The binder covers a mostly helical surface of an HTH AraC/XylS-type domain-containing protein from Paenibacillus, where nonpolar and aromatic side chains lie among charged ones. It is a 70-residue minibinder with three helices and a long loop between the second and third. All structures and binding outcomes here are predictions from modeling, not measurements.

Target sequence: MPASASELAGRLAASIEALVLHAGEADADAAKRGIEQLAQRLGYTAAHCSRVFQSAYGMSPRQYLSMVKLRQAKLLLMDSELSVEQVAVRLGYHDVSQFSKQFKRWTNLSPSAYRQLSF

Starting binder: MRLSAASAFRRLRRQLRRGLRRFRQMMAERGIDVQEIAAKSAGPWDSEDDYDDNPERQRIFKALLKFLPV

Predicted starting complex, target first:
């Protein structure tokens, strides 16, 4: 149980980061429920956790999840040994099409185009 | 890679807090209160779409991402 609101924000961020790093082995929906379960276990509503997180990091926990996924996607795309499909799987996407659509939304480039500009 | 990843994310959090302060100042100069917009649009955890379908919130989030070292 966190001792303060600032500690709560840090624990939520760490939980989100872990979910992204391990998403390839876990269902993405199960990971999101894990964040909700953490809030409930600590005795706080999801709304309170969202407000605390917004105050600390300037975005909702869901937005933070998206930002961390984007960061990890960019890092993984720099590894020429990974196909775009393998990058999508590591980030917990069911298929490459979903990953590509979301990546293009965030960066205005397909994953393949992004990789080409980086090499 | 437990230690390396944890250190990288702690550094990311520090960078986000610094960049957020500058971003909020920049947007305020343009008449945009990003804290109010974010607070109004913060949904419950159980809305689990990776993509926020509110155009204003999405536009602000994309601007923040370009501003930050992510």
């Amino acid at each position: 149980m966190p001792a303060s609101a600032s500690e709560l924000a840090g624990r939520l961020a760490a939980s989100i980061e872990a979910l992204v790093l391990h998403a390839g082995e876990a269902d993405a929906d199960a990971a999101k429920r894990g964040i909700e379960q953490l809030a409930q276990r600590l005795g706080y509503t999801a709304a309170h956790c969202s407000r605390v997180f917004q105050s600390a990091y300037g975005m909702s926990p869901r937005q933070y999840l998206s930002m961390v996924k984007l960061r990890q996607a960019k890092l993984l795309l720099m590894d020429s040994e990974l196909s775009v499909e393998q990058v999508a799987v590591r980030l917990g996407y069911h298929d490459v099409s979903q990953f590509s659509k979301q990546f293009k939304r965030w960066t205005n480039l397909s994953p393949s185009a992004y990789r080409q500009l980086s090499f | 890679m437990r230690l390396s990843a944890a250190s990288a994310f702690r550094r990311l959090r520090r960078q986000l807090r610094r960049g957020l302060r500058r971003f909020r100042q920049m947007m305020a100069e343009r008449g945009i209160d990003v804290q109010e917009i974010a607070a109004k649009s913060a949904g419950p955890w159980d809305s689990e779409d990776d993509y926020d379908d509110n155009p204003e919130r999405q536009r602000i989030f994309k601007a923040l991402l370009k501003f930050l070292p992510v």

Substitutions are always in the binder. Each step is compared with the reference, the best design up to that point, beginning with the starting binder.

Step 1, R13->Q + E48->H, is predicted to diminish binding greatly. In the reference, R13 of helix 1 lies against target A13, A14 and Y57 and forms a salt bridge with target E17, while loop residue E48 only grazes target K32. Glutamine cannot supply that charge pairing, a plausible cost, but the variant has no reliable pose and neither substitution is tested alone.

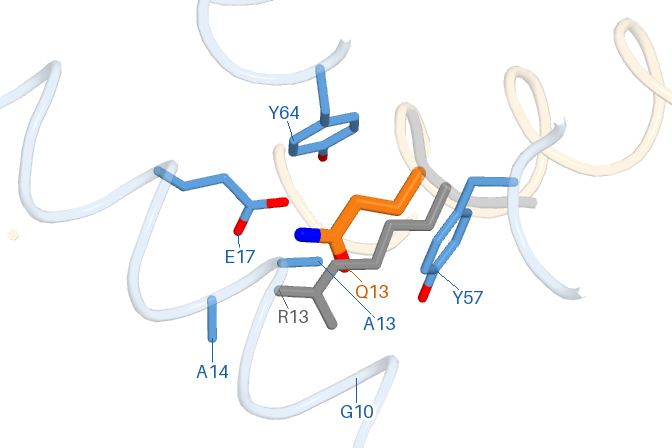
R13->Q overlaid on the earlier pose near target A13, E17 and Y57, with the old side chain gray, the new one orange and target residues blue. These views use one predicted model apiece and draw its polar contacts as dashes; the text follows the consensus of the predictions, so the two can differ.

Step 2, S7->G + A42->P, comes out ahead in the prediction and becomes the reference. Position 7 in helix 1 makes no lasting target contact as either residue. In the loop, A42 brushes target S50, and proline brushes both S50 and R51. Proline may usefully stiffen the loop, but these faint contacts do not explain the gain.

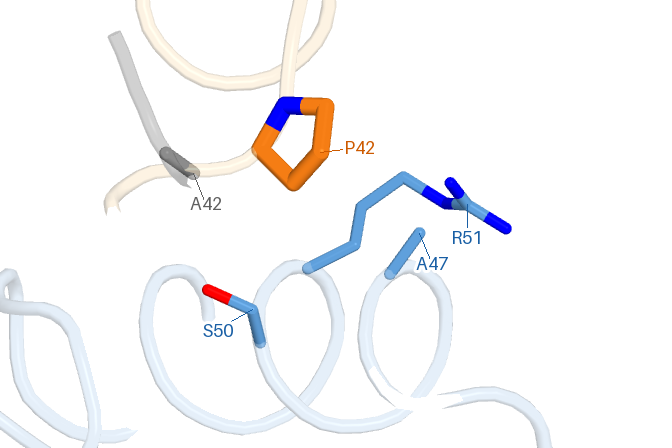
A42->P beside target A47, S50 and R51.

In step 3, A5->W + W45->K leaves predicted binding about level, so the reference stays. Tryptophan at 5 keeps alanine's contact with target L21 and also reaches Q72. Lysine at 45 gives up the loop tryptophan's packing against target I35, A46, C49, S50 and P61, making a backbone hydrogen bond to R62 instead. A gain at one site could be masking a loss at the other.

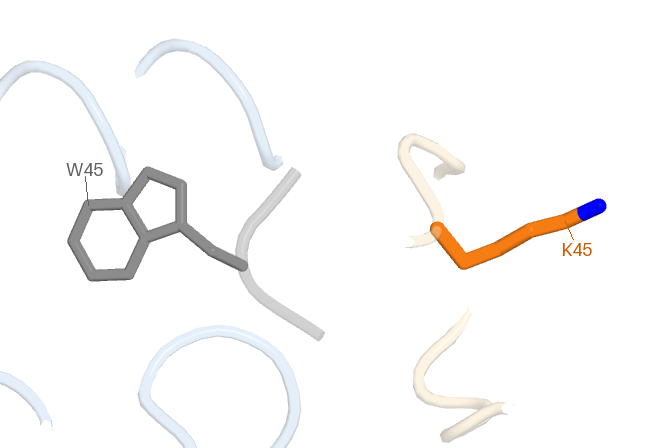
W45->K, with the old binder overlaid on the new pose and no target residue near enough to draw.

Step 4, A8->Q + G43->I, is predicted to boost binding, and both substitutions carry forward. Position 8 goes from grazing target R71 to no persistent contact. Isoleucine at 43 keeps glycine's backbone hydrogen bond to target S50 and adds packing against S60 and Q63, while binder D50 gains a backbone hydrogen bond to Q63. Filling space beside the loop is the likelier explanation, though it is not isolated.

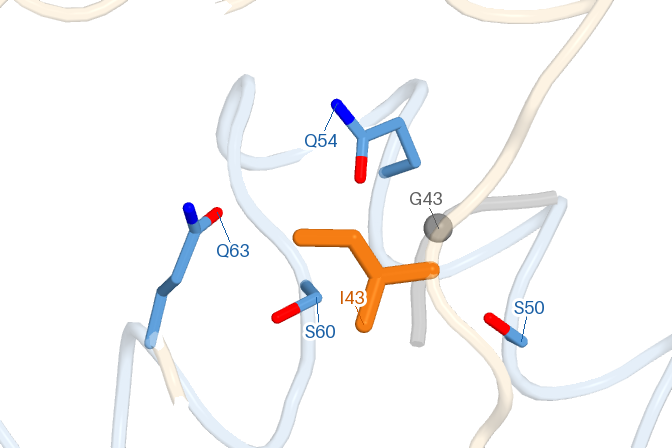
G43->I among target S50, Q54, S60 and Q63.

Step 5, L12->F, is computed to be unfavorable. Leucine in helix 1 rests on target R71, and phenylalanine extends to Y64 and M67 as well. Elsewhere, however, binder L16 leaves target Y57, and binder R24 and D50 lose hydrogen bonds to target Q54 and Q63. The ring seems to win its extra contact by unsettling the fit further along.

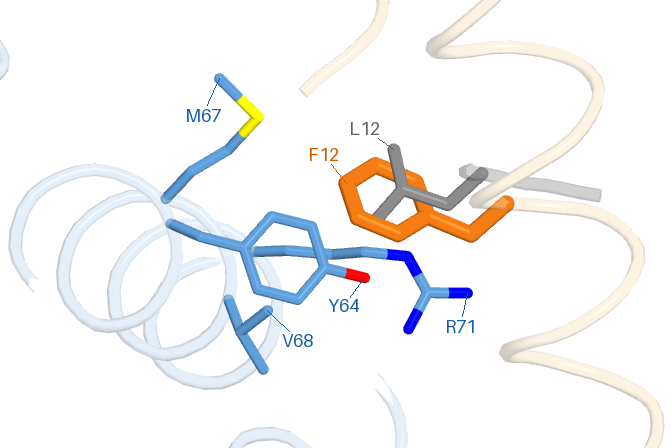
L12->F beside target Y64, M67, V68 and R71.

Step 6, F9->E + W45->E, gives a predicted loss. F9 in helix 1 covers target E17, L21 and V68, whereas glutamate keeps L21 and hydrogen-bonds to H22. At 45, broad packing against target L12, L38, A46, C49, S50 and P61 shrinks to contact with A47. The pose shifts as well. Losing the large loop ring is a plausible cause, but the pair cannot separate the two effects.

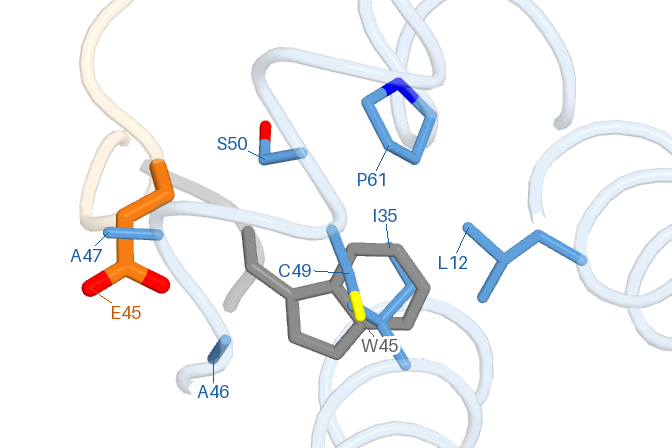
W45->E near target I35, A46, A47, C49 and P61.

With R13->S + L16->V in step 7, the binder is predicted to bind more weakly. Serine hydrogen-bonds to target Y57 but loses arginine's salt bridge with E17 and its packing on A13. Valine still meets target Y57, Y64 and M67, as leucine does. Both side chains are shorter, so helix 1 may sit less snugly. Binder D50 also loses its hold on target Q63.

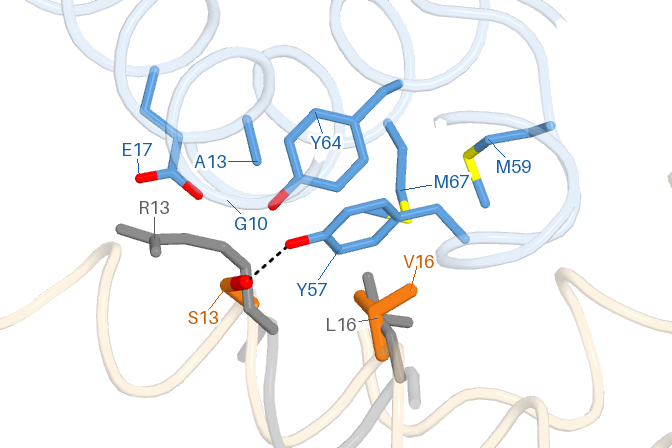
R13->S + L16->V facing target E17, Y57, Y64 and M67.

Step 8, L20->R + A38->S, comes out behind in the prediction. Arginine preserves leucine's contacts with target Y57 and G58 and adds a hydrogen bond to the S55 backbone, but binder R24 loses its own bonds to the backbone of Q54 and S55. The two arginines may compete for this spot. In helix 2, serine only skims target Q54, where alanine sits against it.

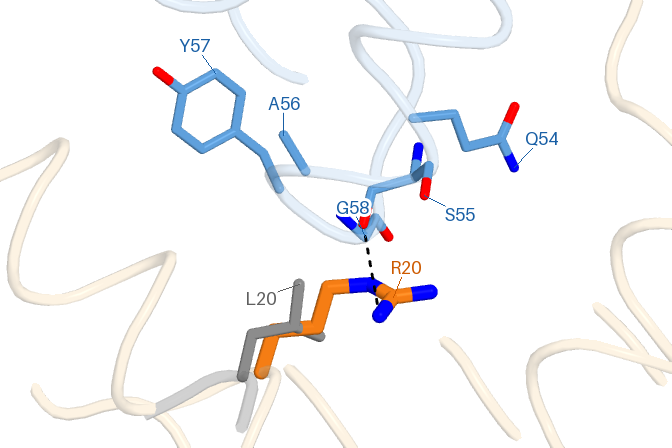
L20->R beside target Q54, S55, Y57 and G58.

Step 9, I43->Y, is predicted to diminish binding. Tyrosine keeps isoleucine's contacts with target S60 and Q63 and adds Q54, but the backbone hydrogen bond to S50 disappears, as does binder D50's packing on target S66. Glycine and isoleucine both allow that bond, which suggests the bulky ring pushes the loop out of place.

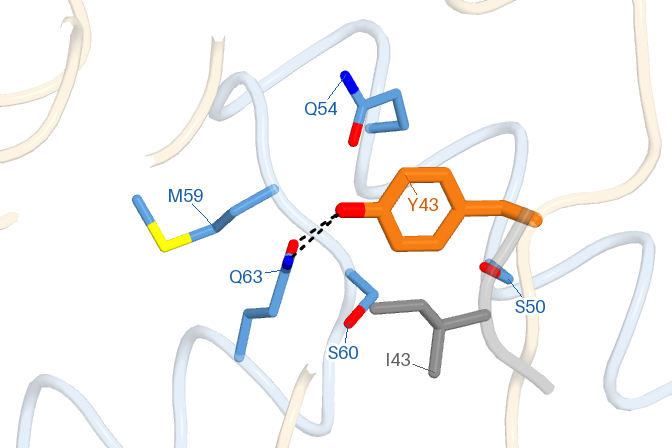
I43->Y among target S50, Q54, S60 and Q63.

Step 10, R17->E + W45->E, brings a large predicted loss. Position 17 in helix 1 touches target Y57 before and after its charge is reversed. Glutamate at 45 merely grazes target K32, A46, A47 and R62, replacing tryptophan's extensive packing. That lost surface probably matters, and the new acid on helix 1 may also be unwelcome on a helix that faces target E17.

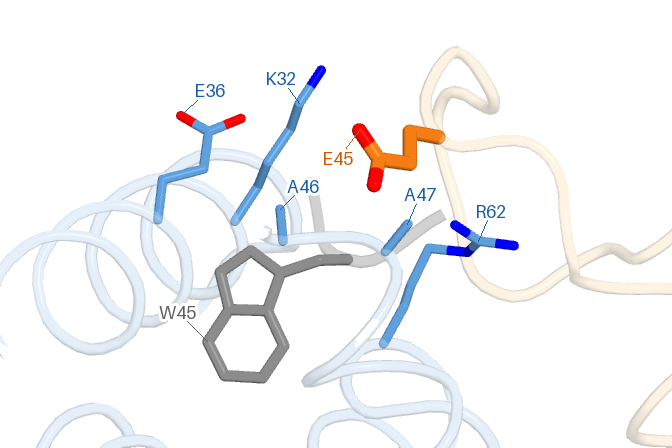
W45->E near target K32, A46, A47 and R62, with the old binder overlaid on the new pose.

For step 11, R13->E + S47->R, the binder is predicted to bind far more weakly, and the model finds no dependable pose. In the reference, R13 pairs with target E17, and the backbone of loop residue S47 hydrogen-bonds to target R62. The substitutions would put acid beside acid and arginine beside arginine, so repulsion at either site is a reasonable inference.

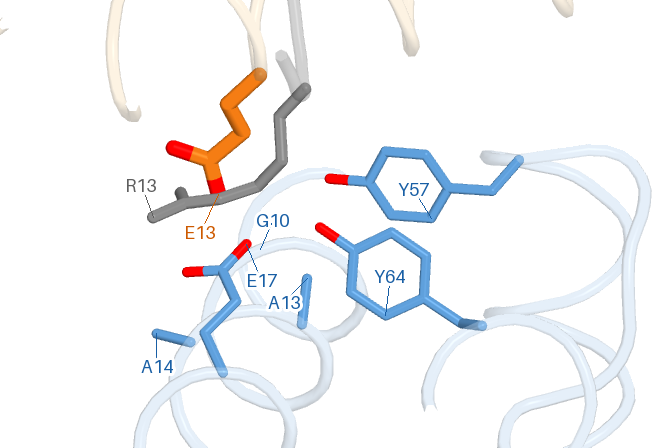
R13->E overlaid on the earlier pose near target A13, E17 and Y57.

Step 12, F9->I + L65->W, is computed to be strongly unfavorable. Isoleucine retains phenylalanine's contacts with target E17, L21 and V68 and adds Q72. In helix 3, tryptophan keeps leucine's contact with target W106, bonds to its backbone and reaches M67. The local contacts do not account for the loss, although binder L16 leaving target Y57 and binder D50 losing its bond to Q63 hint at a disturbed fit.

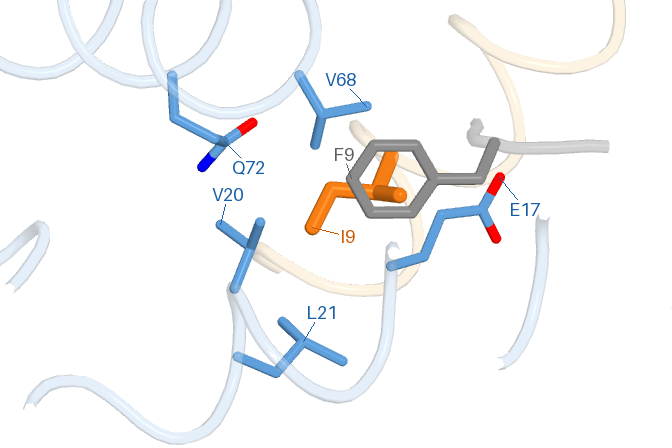
F9->I among target E17, L21, V68 and Q72.

Step 13, L16->Y + D50->Y, falls far behind in the prediction. Tyrosine at 16 trades leucine's contact with target Y64 for M59 and a hydrogen bond to the Y57 backbone. The larger change is in the loop, where D50 hydrogen-bonds to target Q63, S66 and W106 and forms a salt bridge with R105. Tyrosine only leans on R105. A small carboxylate seems well matched to this cluster of hydrogen-bond donors, though position 16 may share in the loss.

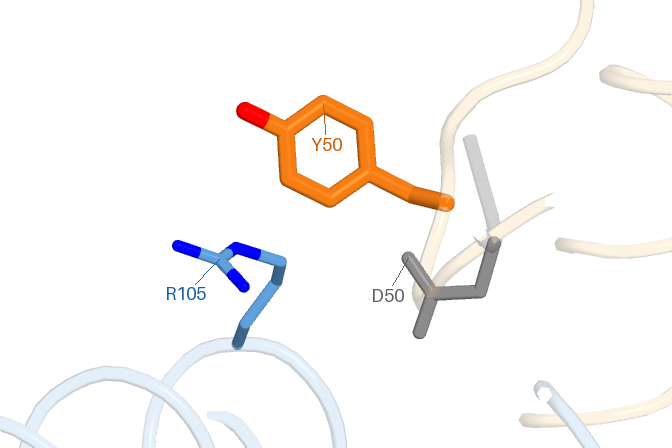
D50->Y beside target R105, with the old binder overlaid on the new pose.

Step 14, F9->E + E36->A, yields a predicted gain and becomes the reference. Glutamate at 9 gives up target E17 and V68, lies against A18 and L21, and hydrogen-bonds to H22. Position 36 in helix 2 has no stable target contact either way. The pose shifts: binder L12 settles on target E17 and L21, binder Q15 bonds to R71, and binder R13 leaves A13 and Y57. Since F9->E also appears in step 6, that earlier loss now points more toward W45->E, although E36->A may contribute here.

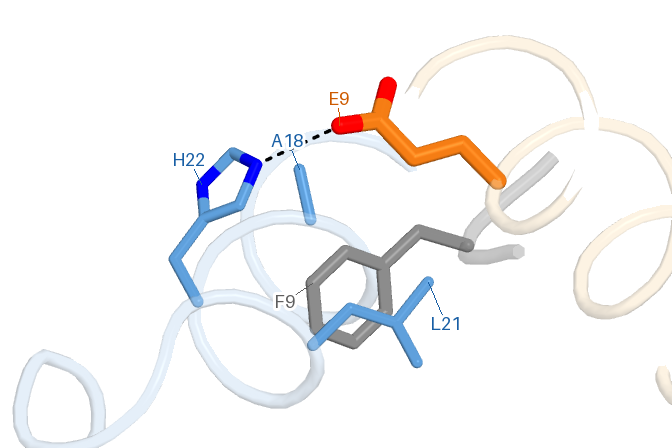
F9->E beside target A18, L21 and H22, with the old binder overlaid on the new pose.

Step 15, Q8->L + D52->S, is predicted to diminish binding sharply. Q8 only brushes target L21, and leucine makes no lasting contact. Loop residue D52 hydrogen-bonds to target Q63, whereas serine just grazes Q63 and W106. The pose moves, and binder E9, L12 and Q15 lose their contacts with target H22, E17 and R71, respectively. D52 may help hold the whole arrangement, but the pair leaves this uncertain.

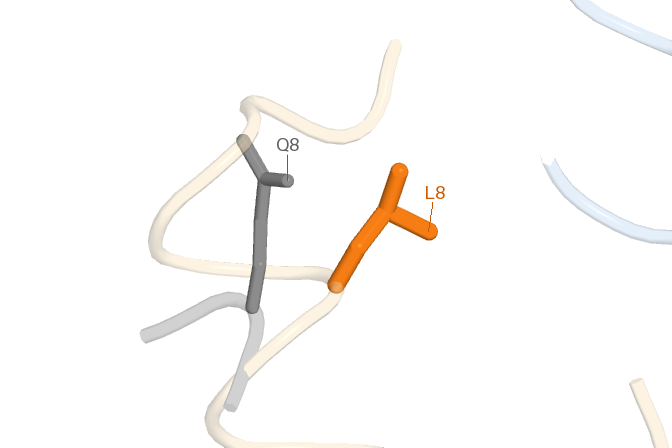
Q8->L, with the old binder overlaid on the new pose and no target residue close enough to show.

With R13->H alone, step 16 is predicted to bind more tightly and is carried forward. In the pose adopted at step 14, arginine only skims target A14 and E17, and its salt bridge is gone. Histidine packs against target G10, A14 and E17 and hydrogen-bonds to E17. A compact ring with a donor appears to suit this shallow patch in the shifted pose, which says little about how it would fare in the original one.

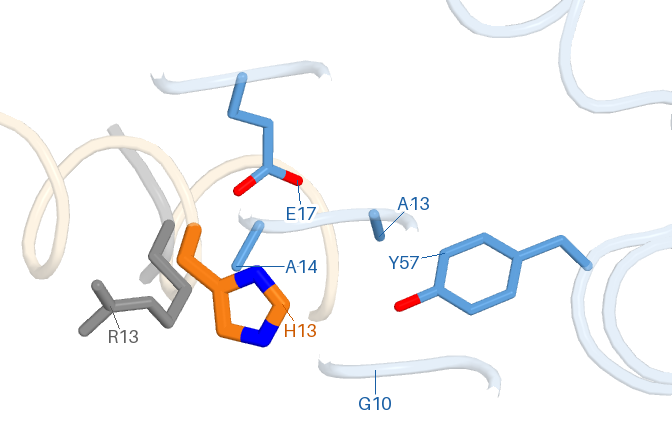
R13->H against target G10, A14 and E17.

Step 17, W45->E + Y51->F, is computed to be unfavorable. Tryptophan spans target K32, I35, E36, A46, S50 and P61, while glutamate reaches only A47. Removing the hydroxyl at loop position 51 leaves that ring hardly touching target R105, and binder A38 and P42 lose their contacts with target Q54. Every variant with W45->E comes out behind in the prediction, though each has a second substitution.

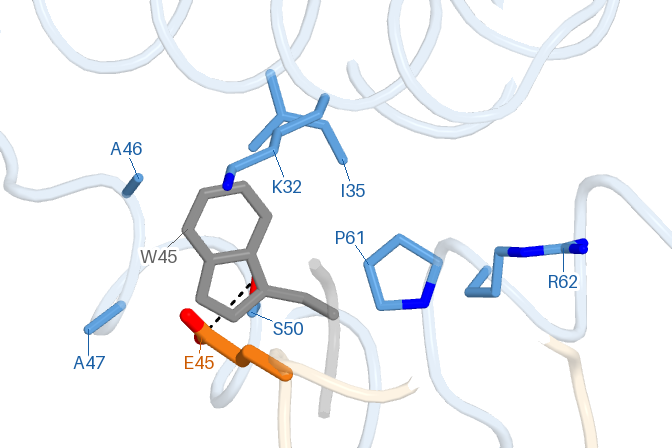
W45->E near target K32, I35, A46, A47 and P61.

Step 18, A39->G + F61->N, produces a large predicted loss and no trustworthy pose. A39 in helix 2 only grazes target Q54, but F61 in helix 3 lies against target Q63, S66, M67 and W106. Asparagine is too small and polar to replace that ring, and glycine may loosen helix 2, so either could contribute.

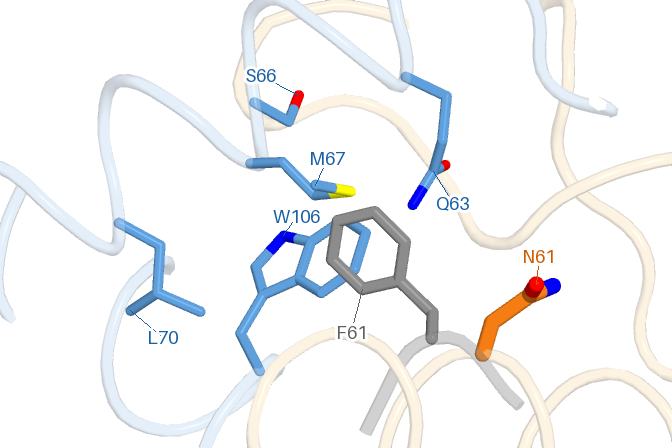
F61->N among target Q63, S66, M67 and W106.

The best design overall is the one from step 16, carrying S7->G + A8->Q + F9->E + R13->H + E36->A + A42->P + G43->I. It is predicted to bind far more tightly than the starting binder, and its interface is modeled with confidence.

Final binder: MRLSAAGQERRLHRQLRRGLRRFRQMMAERGIDVQAIAAKSPIPWDSEDDYDDNPERQRIFKALLKFLPV

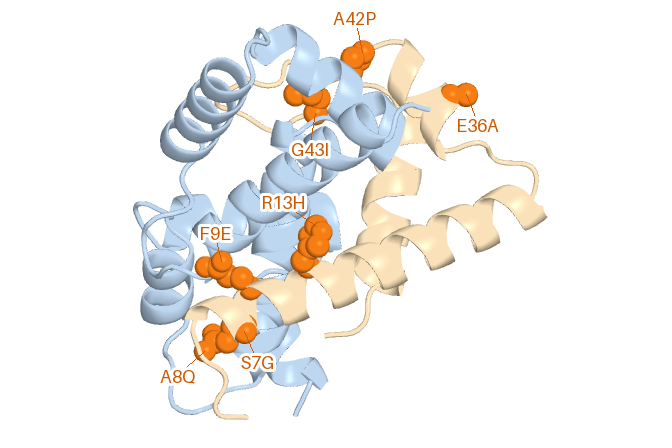
The final complex, with the target pale blue, the binder pale orange and side chains that differ from the start as orange spheres.

Against this target, the predictions favor a first helix that mixes polar anchors with moderately sized nonpolar side chains. In the final pose, binder E9 bonds to target H22, H13 to E17 and Q15 to R71. Binder leucines 12, 16 and 20 cover target L21, M67, V68 and Y57.

In the loop, they favor a branched nonpolar residue at 43 beside target Q63 and, less certainly given the level result of step 3, tryptophan at 45 over target I35, A46 and P61. Binder D50 offers a small acid to target S66, Q102, R105 and W106, and D52 appears worth keeping. In helix 3, aromatic F61 and aliphatic L65 supply nonpolar cover around target M67, L70 and W106.

The predictions argue most directly against aromatic bulk at binder positions 12 and 43, each tested alone. Paired substitutions also caution against glutamate at 45, small polar residues at 61, losing the acids at 50 and 52, and placing like charges next to target E17 or R62. Extra local contact is not enough, since several larger side chains touch more of the target while hydrogen bonds elsewhere are lost and predicted binding falls.